# Reading a minibinder's interface with an HU family protein

The target is an HU family protein from Paracoccaceae, one of the DNA-binding proteins that help organize bacterial chromosomes.

Target sequence: MTDNDDINDVPADETATEAEETAMLRKREIVAHVSQDTGQSKADVRLILDSALGYMRQGLLDGNELHYPTLGKIRIKHPNREGAKPMYRLIPAKDARIAAMQESDDD

Starting binder, 69 residues in three helices: MSEEEMVDAVIEAIRIILYINTLLLAAKKGDKKAKKRAERGLKQLEKFAKKNDIEEFVEDNVKVIKKQL

A model of the two together, with the target as the first chain:
Amino acid sequence: MTDNDDINDVPADETATEAEETAMLRKREIVAHVSQDTGQSKADVRLILDSALGYMRQGLLDGNELHYPTLGKIRIKHPNREGAKPMYRLIPAKDARIAAMQESDDD
Amino acid sequence: MSEEEMVDAVIEAIRIILYINTLLLAAKKGDKKAKKRAERGLKQLEKFAKKNDIEEFVEDNVKVIKKQL
């Protein structure tokens, strides 16, 4: 036995799933981009991003439609049928729809 | 699938879309690797949406992203 930190208290039974690992990598890329774009630290960007997505999550659970102009709108369709679950639709931001429809190879 | 699980899937789909948009911005600035990564990200979004029964949630954004690739 050594008295350094090479004593293995891992592996626990838990490993990240492929989907969870991919989600962490995507989050890192978003955070790095926003940090570079705004000059804010990655820690601050992560806090803001997590807070914003948590707010969106709770708003949807509360039955609220959401509107963030740069993302678009989240609509909730409530089926008339008893026991049917709400349905969610993300309508892209108007500017993104217009740009995509009018994609041009000049200028 | 519970309503909570569906909302969680919707939130993750938003994160995937944000990731793809980040890559599309880099691709417009000439980063060729970002374009290929955005193409893979779109496939991930479509696969994720199908697995979680939220294809209609993302369908308009999938169309927008395809036109930008």
């Amino acid at each position: 036995m050594t008295d350094n930190d090479d004593i293995n208290d891992v592996p626990a039974d838990e490993t990240a799933t492929e989907a969870e690992e991919t989600a962490m990598l995507r989050k890192r890329e978003i955070v790095a981009h926003v940090s570079q774009d705004t000059g804010q630290s990655k820690a601050d960007v992560r806090l803001i991003l997590d807070s914003a997505l948590g707010y969106m999550r709770q708003g949807l659970l509360d039955g609220n439609e959401l509107h963030y102009p740069t993302l678009g709108k989240i609509r909730i369709k409530h089926p008339n049928r008893e026991g049917a679950k709400p349905m969610y639709r993300l309508i892209p931001a108007k500017d993104a729809r217009i740009a995509a429809m009018q994609e041009s190879d000049d200028d | 699938m519970s309503e909570e699980e569906m909302v969680d899937a919707v939130i993750e789909a938003i994160r995937i879309i944000l990731y793809i948009n980040t890559l599309l911005l880099a691709a417009k600035k000439g980063d060729k690797k970002a374009k290929k990564r955005a193409e893979r990200g779109l496939k991930q979004l479509e696969k994720f949406a199908k697995k979680n029964d939220i294809e209609e949630f993302v369908e308009d954004n999938v169309k927008v992203i395809k036109k930008q690739l």

The site spans target helices and strands. The binder's first helix runs along target R26, I30, L53 and R57, while its third meets the strand from target Y88 to P92.

All structures and effects on binding here are computed from a model's assessment of the interface, and none is measured. Each variant changes the binder and is compared with the parent sequence, the best design so far.

## 1. Positions 3 and 57

Problem: What happens with E3→V in the first helix and F57→I in the third?

Solution: The pair is predicted to be neutral, and the parent sequence stays. Binder V3 keeps target P86 and adds K85. Binder I57 retains the backbone hydrogen bond to target L90, but loses the aromatic ring's packing against I74 and L90. Gain and loss may cancel.

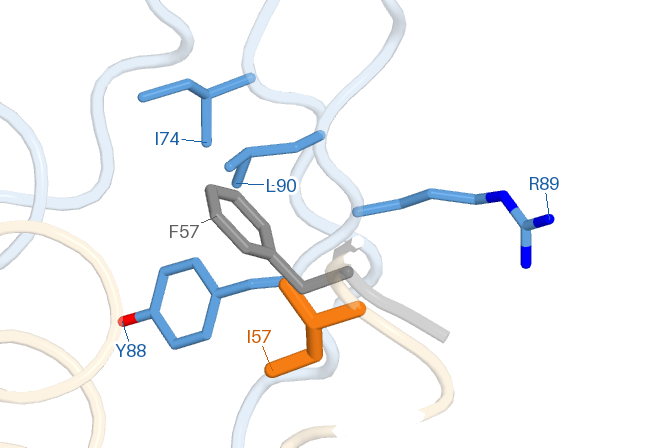
F57→I beside target I74, Y88, R89 and L90, with the old side chain gray, the new one orange and target residues blue. Each close-up shows one of several predicted models, with close polar atoms joined by dashes; a bond that most other predictions lack is treated as absent in the text.

## 2. Positions 10, 11 and 56

Problem: How do V10→F, I11→W and E56→R fare together?

Solution: They are predicted to impair binding and are dropped. Binder F10 still meets target Y88, W11 trades target R57 for L66, and R56 rests against target M87. The binder shifts, losing its contacts with target K85 and P86, perhaps to accommodate the new rings.

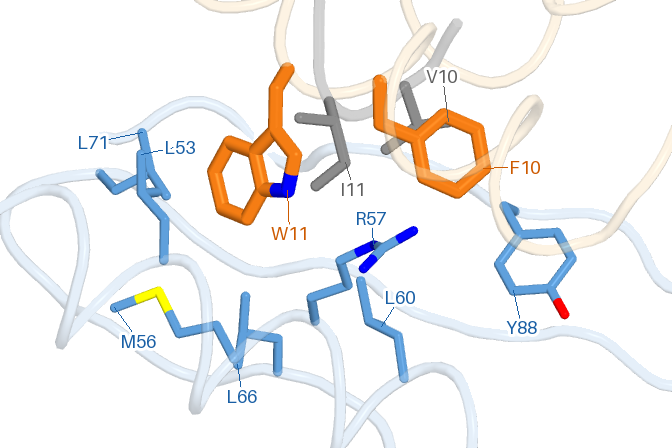
I11→W and V10→F with target L53, M56, R57, L66 and Y88.

## 3. Positions 10, 19 and 37

Problem: What about V10→L and Y19→D, with R37→Y in the second helix?

Solution: No real change in binding is predicted, so the parent sequence stands. Binder L10 stays against target Y88, while Y37 gives up the salt bridge to target E29. Binder D19 swaps tyrosine's broad packing for hydrogen bonds to the target backbone at E29 and I30, which may compensate.

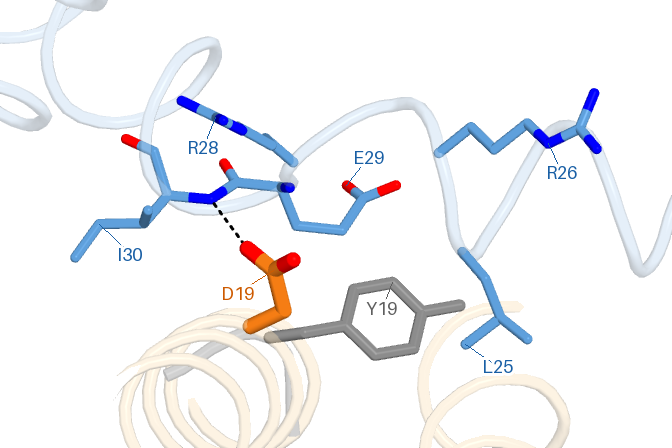
Y19→D with target R26, R28, E29 and I30.

## 4. Positions 1 and 18

Problem: What do M1→Q at the N-terminus and L18→I in the first helix do?

Solution: This variant is predicted to be beneficial and becomes the parent sequence. Binder Q1 keeps the backbone hydrogen bond to target K85, and I18 lies against target I30 as leucine did. The unchanged contacts leave the gain unexplained.

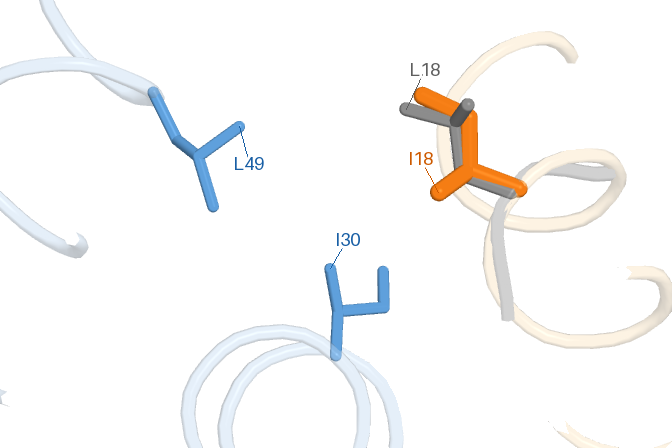
L18→I near target I30 and L49.

## 5. Positions 1 and 44

Problem: How does adding charges through Q1→D and Q44→K play out?

Solution: It is expected to hurt badly, and neither is kept. Binder D1 loses its hold on target K85. In the second helix, K44 touches target T22 but replaces a hydrogen bond to target R26 with a nearby positive charge, which probably repels the arginine.

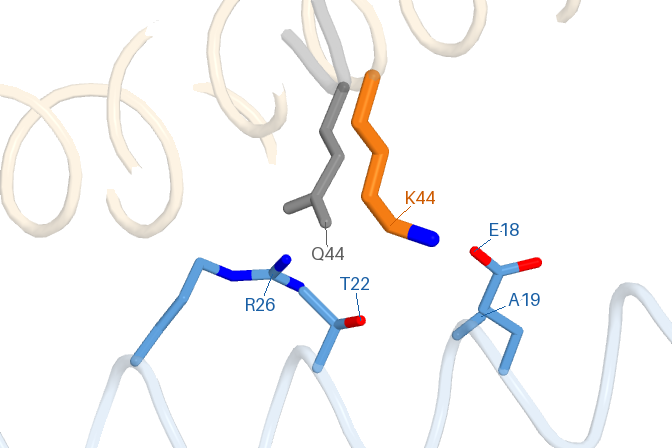
Q44→K with target T22 and R26.

## 6. Positions 16 and 60

Problem: What follows from I16→K in the first helix and D60→Y in the third?

Solution: The prediction is strongly deleterious, and both are discarded. The variant cannot be placed reliably, so its contacts are unknown. Lysine may put like charge where isoleucine lay against target R26, and tyrosine cannot reproduce aspartate's salt bridge to target R89.

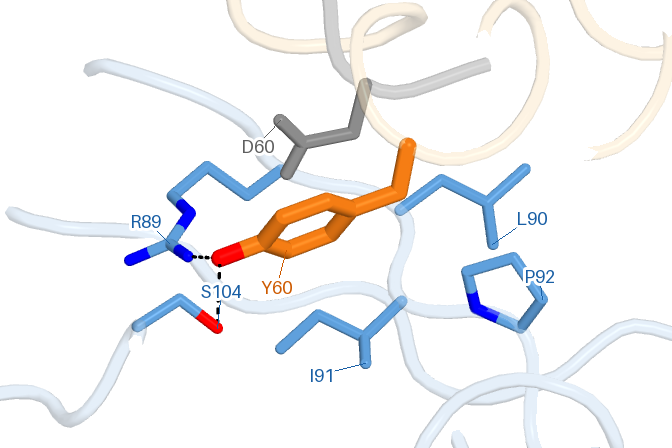
D60→Y with target R89, L90 and P92.

## 7. Position 22

Problem: What does T22→R do alone in the first helix?

Solution: It is predicted to impair binding severely and is rejected. Binder R22 keeps contact with target H33 and gains a salt bridge to D37, while the distant bridge from binder E4 to target R57 disappears. The long side chain may unsettle the helix's placement, outweighing its new charge pair.

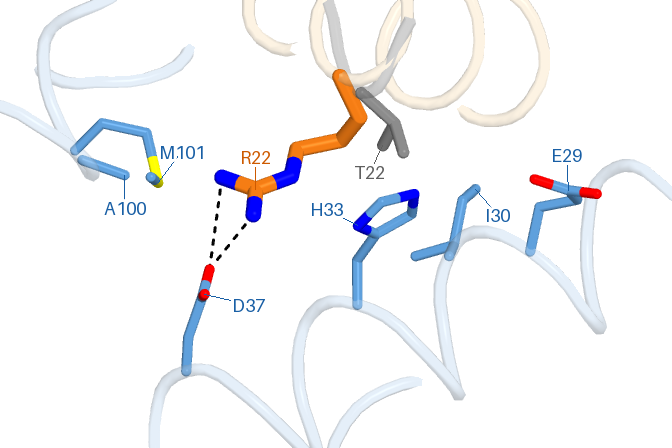
T22→R with target H33 and D37.

## 8. Positions 3 and 11

Problem: How do E3→L and I11→M affect the first helix's interface?

Solution: Together they are predicted to improve binding, and both carry forward. Binder L3 keeps target P86, while M11 adds target L53 to the M56 and R57 that isoleucine touches in the parent sequence. Flexible methionine plausibly fits this largely nonpolar patch better, though leucine may also contribute.

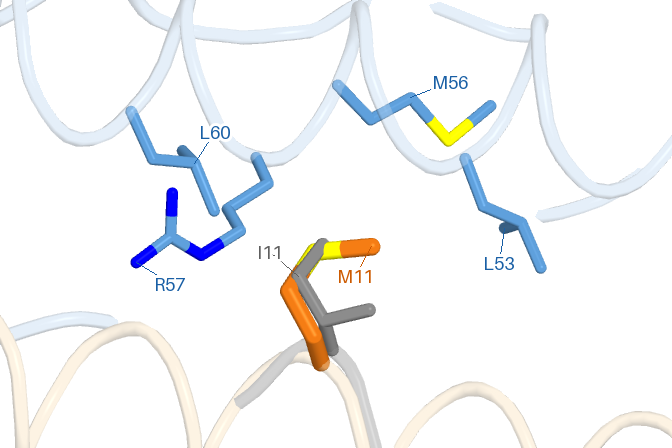
I11→M with target L53, M56, R57 and L60.

## 9. Position 64

Problem: What is the effect of V64→Y in the third helix?

Solution: A large loss of binding is predicted, so valine stays. Valine nestles against target P92, A96 and A100, whereas tyrosine leaves them for R97. Binder K67 also loses target A100. The ring seems too large for this spot.

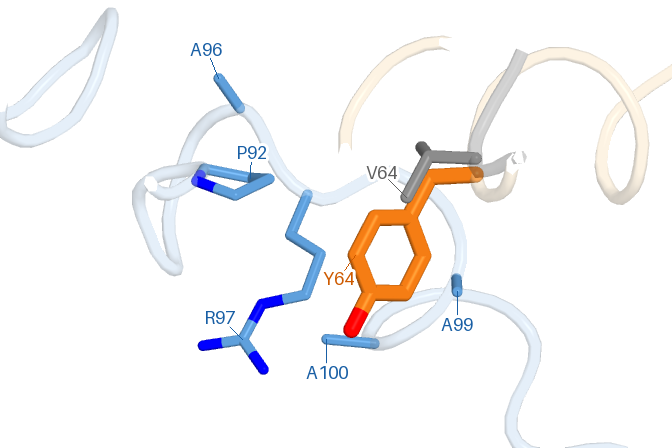
V64→Y with target P92, A96, R97 and A100.

## 10. Positions 12, 16 and 44

Problem: What comes of combining E12→L, I16→R and Q44→W?

Solution: The combination is expected to hurt greatly and is set aside. All three original residues engage target R26. Now binder L12 loses the salt bridge, R16 only grazes the arginine, and W44 trades the hydrogen bond for contact with target T22. Stripping R26 of these partners is the likely cost.

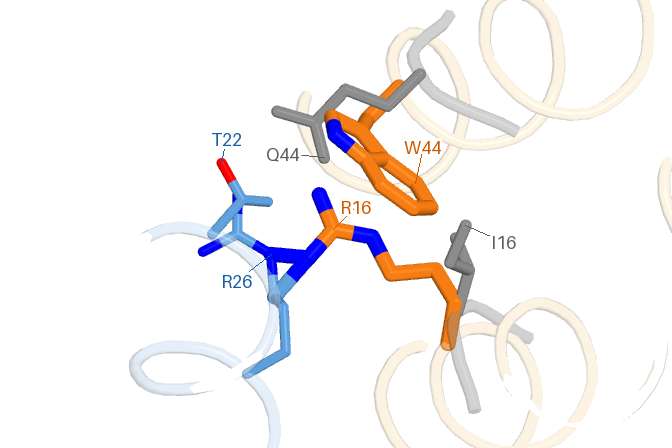
I16→R and Q44→W with target T22 and R26.

## 11. Position 10

Problem: How does V10→L behave by itself?

Solution: Alone, it is predicted to be deleterious and is not adopted. Leucine still touches target Y88, but binder E4, I16 and I18 lose target R57, R26 and I30 respectively. Its shape may nudge the first helix, though the local contact offers no explanation.

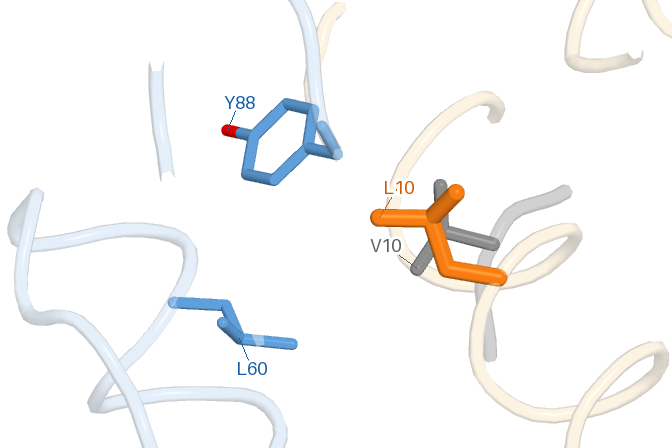
V10→L with target L60 and Y88.

## 12. Positions 2 and 64

Problem: What happens when S2→H, near the N-terminus, accompanies V64→W?

Solution: The pair is predicted to impair binding sharply and is dropped. Binder H2 loses only a faint contact with target K85. Binder W64 keeps target A96 but loses P92 and A100, echoing tyrosine's apparent trouble fitting here.

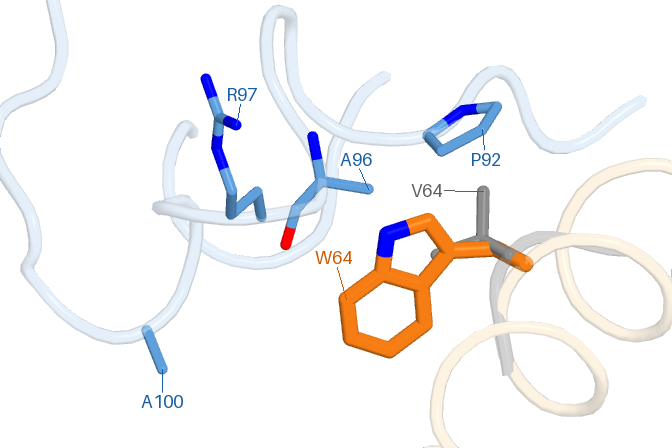
V64→W with target P92, A96 and A100.

## 13. Positions 22, 44 and 61

Problem: How do T22→S, Q44→L and N61→L, one per helix, fare?

Solution: They are expected to hurt, leaving the parent sequence in place. Binder S22 still meets target H33. The new leucines make nonpolar contacts but cannot form the side-chain hydrogen bonds to target R26 and the L90 backbone. Binder I14 and V64 also lose target L71 and P92, so the blame may be shared.

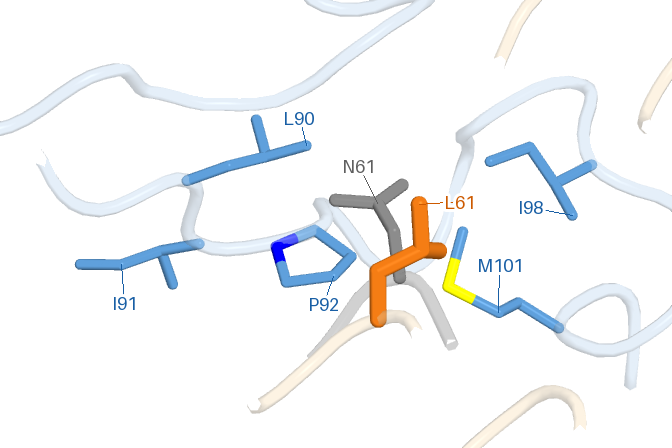
N61→L with target L90, P92 and I98.

## 14. Positions 8 and 61

Problem: And if N61→L is paired with D8→N in the first helix?

Solution: This too is predicted to be deleterious and is discarded. Binder N8 reduces a salt bridge with target R57 to a hydrogen bond. Binder I14 and V64 again lose target L71 and P92, hinting that leucine at binder position 61 disturbs the surrounding packing.

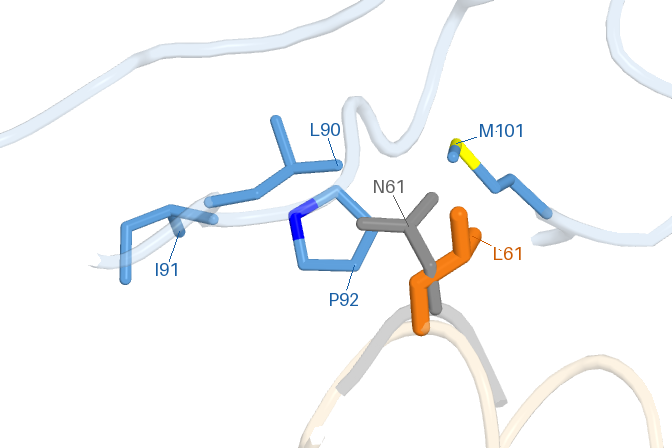
N61→L with target L90, P92 and M101.

## 15. Positions 16 and 60

Problem: What do I16→L and D60→P do together?

Solution: The predicted effect is heavily deleterious, and neither survives. Binder L16 preserves contact with target R26. Binder P60 touches target R89 and P92 but forfeits the salt bridge, and proline can distort a helix, making it the likelier cause.

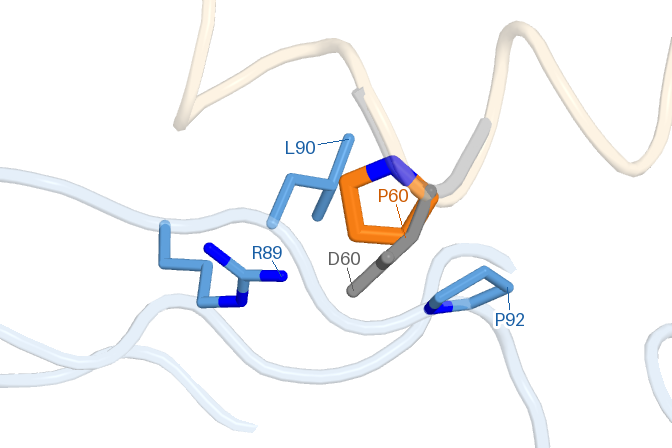
D60→P with target R89, L90 and P92.

## 16. Positions 11 and 19

Problem: How does the first helix take M11→K and Y19→N?

Solution: They are expected to hurt severely and are rejected. The model finds no dependable placement for this variant. Lysine would bring positive charge to target L53, M56 and R57, while asparagine would remove the ring lying across target R26, E29 and I30. Either could matter.

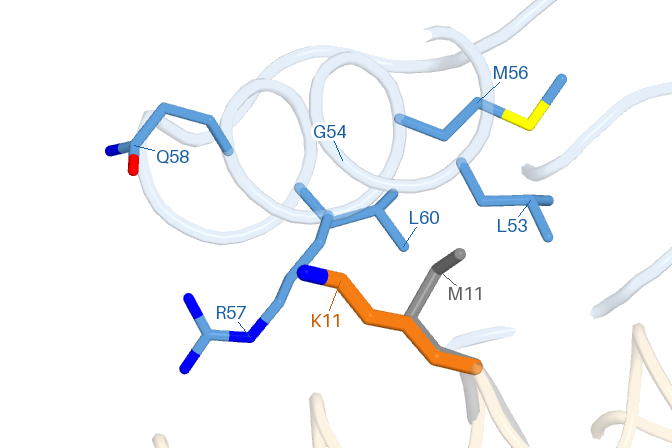
M11→K, with the variant laid onto the parent's pose, near target L53, M56, R57 and L60.

## 17. Positions 19 and 22

Problem: What results from Y19→E with T22→V?

Solution: Predicted binding falls steeply, so the parent sequence remains. Binder E19 gains a salt bridge to target R26 and keeps I30 but loses E29, while V22 still touches target H33. Losing tyrosine's ring or threonine's hydroxyl may matter, but the contacts do not account for so large a drop.

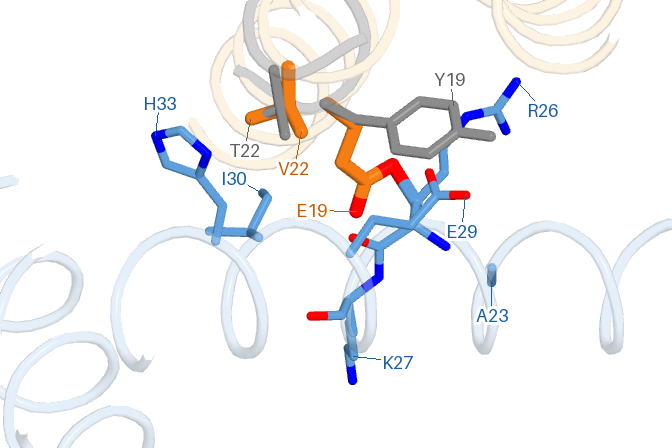
Y19→E and T22→V with target R26, E29, I30 and H33.

## 18. Position 15

Problem: What does R15→T do in the middle of the first helix?

Solution: It is predicted to improve binding and joins the parent sequence. Arginine lay against target L53, whereas threonine only brushes I30. With less contact, the benefit may come from removing a bulky, charged group from a nonpolar surface.

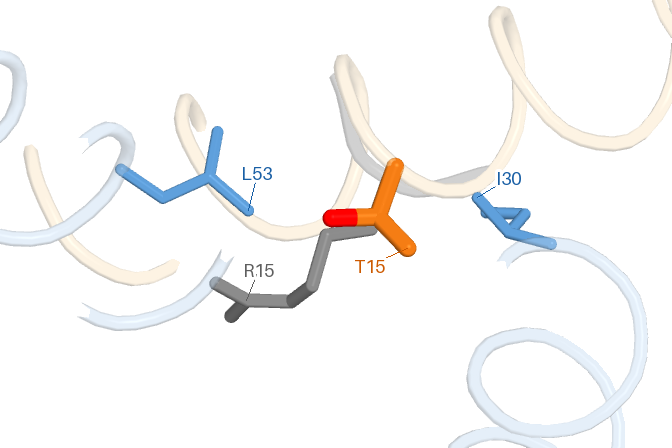
R15→T with target I30 and L53.

## 19. Positions 10, 14 and 28

Problem: How do V10→R, I14→V and K28→Q fare along the first helix?

Solution: The trio is expected to help, and all are kept. Binder R10 and V14 maintain contact with target Y88 and L71, and Q28 remains barely within reach of target E103. Elsewhere, binder E4 and M11 gain target L61 and L60, and binder K29 forms a salt bridge with target D37. These gains may outweigh the lost hydrogen bonds from binder F57 and N61 to the target L90 backbone, but no single change can be credited.

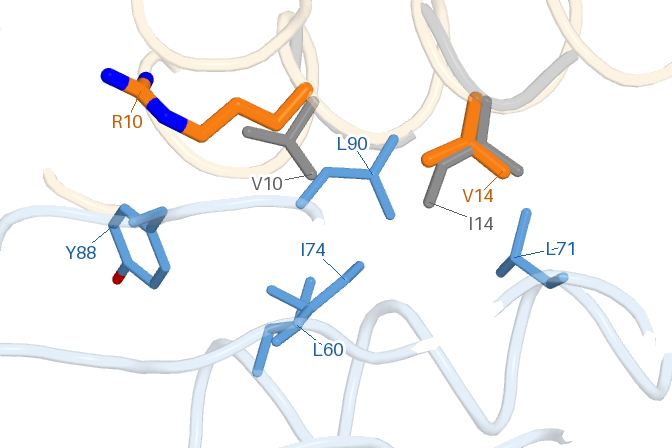
I14→V and V10→R with target L60, L71 and Y88.

## What this target wants

The best design is variant 19, carrying M1→Q, E3→L, V10→R, I11→M, I14→V, R15→T, L18→I and K28→Q. It is predicted to bind far better than the start, with a confidently modelled interface.

Final sequence: QSLEEMVDARMEAVTIIIYINTLLLAAQKGDKKAKKRAERGLKQLEKFAKKNDIEEFVEDNVKVIKKQL

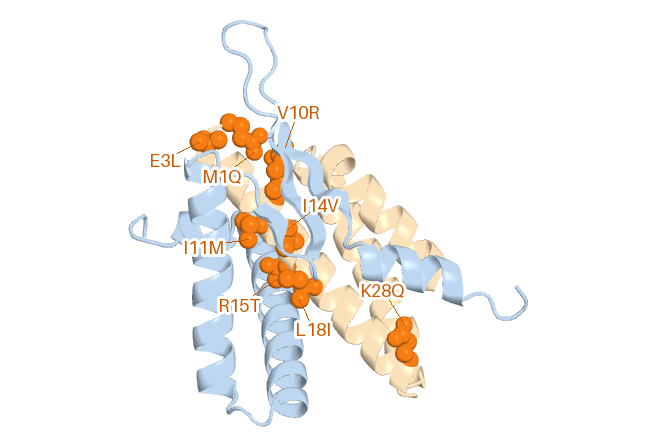
The final complex, with the target pale blue, the binder pale orange and side chains that differ from the start as orange spheres.

The predictions favor a nonpolar face on the binder's first helix: V7 and M11 against the patch around target L53, M56 and L60, V14 against target L71, and I18 and Y19 against target I30. In the third helix, binder F57 covers target I74 and the Y88 strand, while compact V64 suits target P92.

Around this core, they favor acids at binder positions 8, 12 and 60, facing target R57, R26 and R89. Polar Q44 and N61 and nonpolar I16 also look worth keeping, although these positions are only tested alongside other changes.

The clearest things to avoid are an aromatic ring at binder position 64 and arginine at 22, and threonine is preferred to arginine at 15. Lysine or arginine at binder positions 16 and 44, beside target R26, also looks risky, as does a new salt bridge that comes at the expense of the surrounding fit.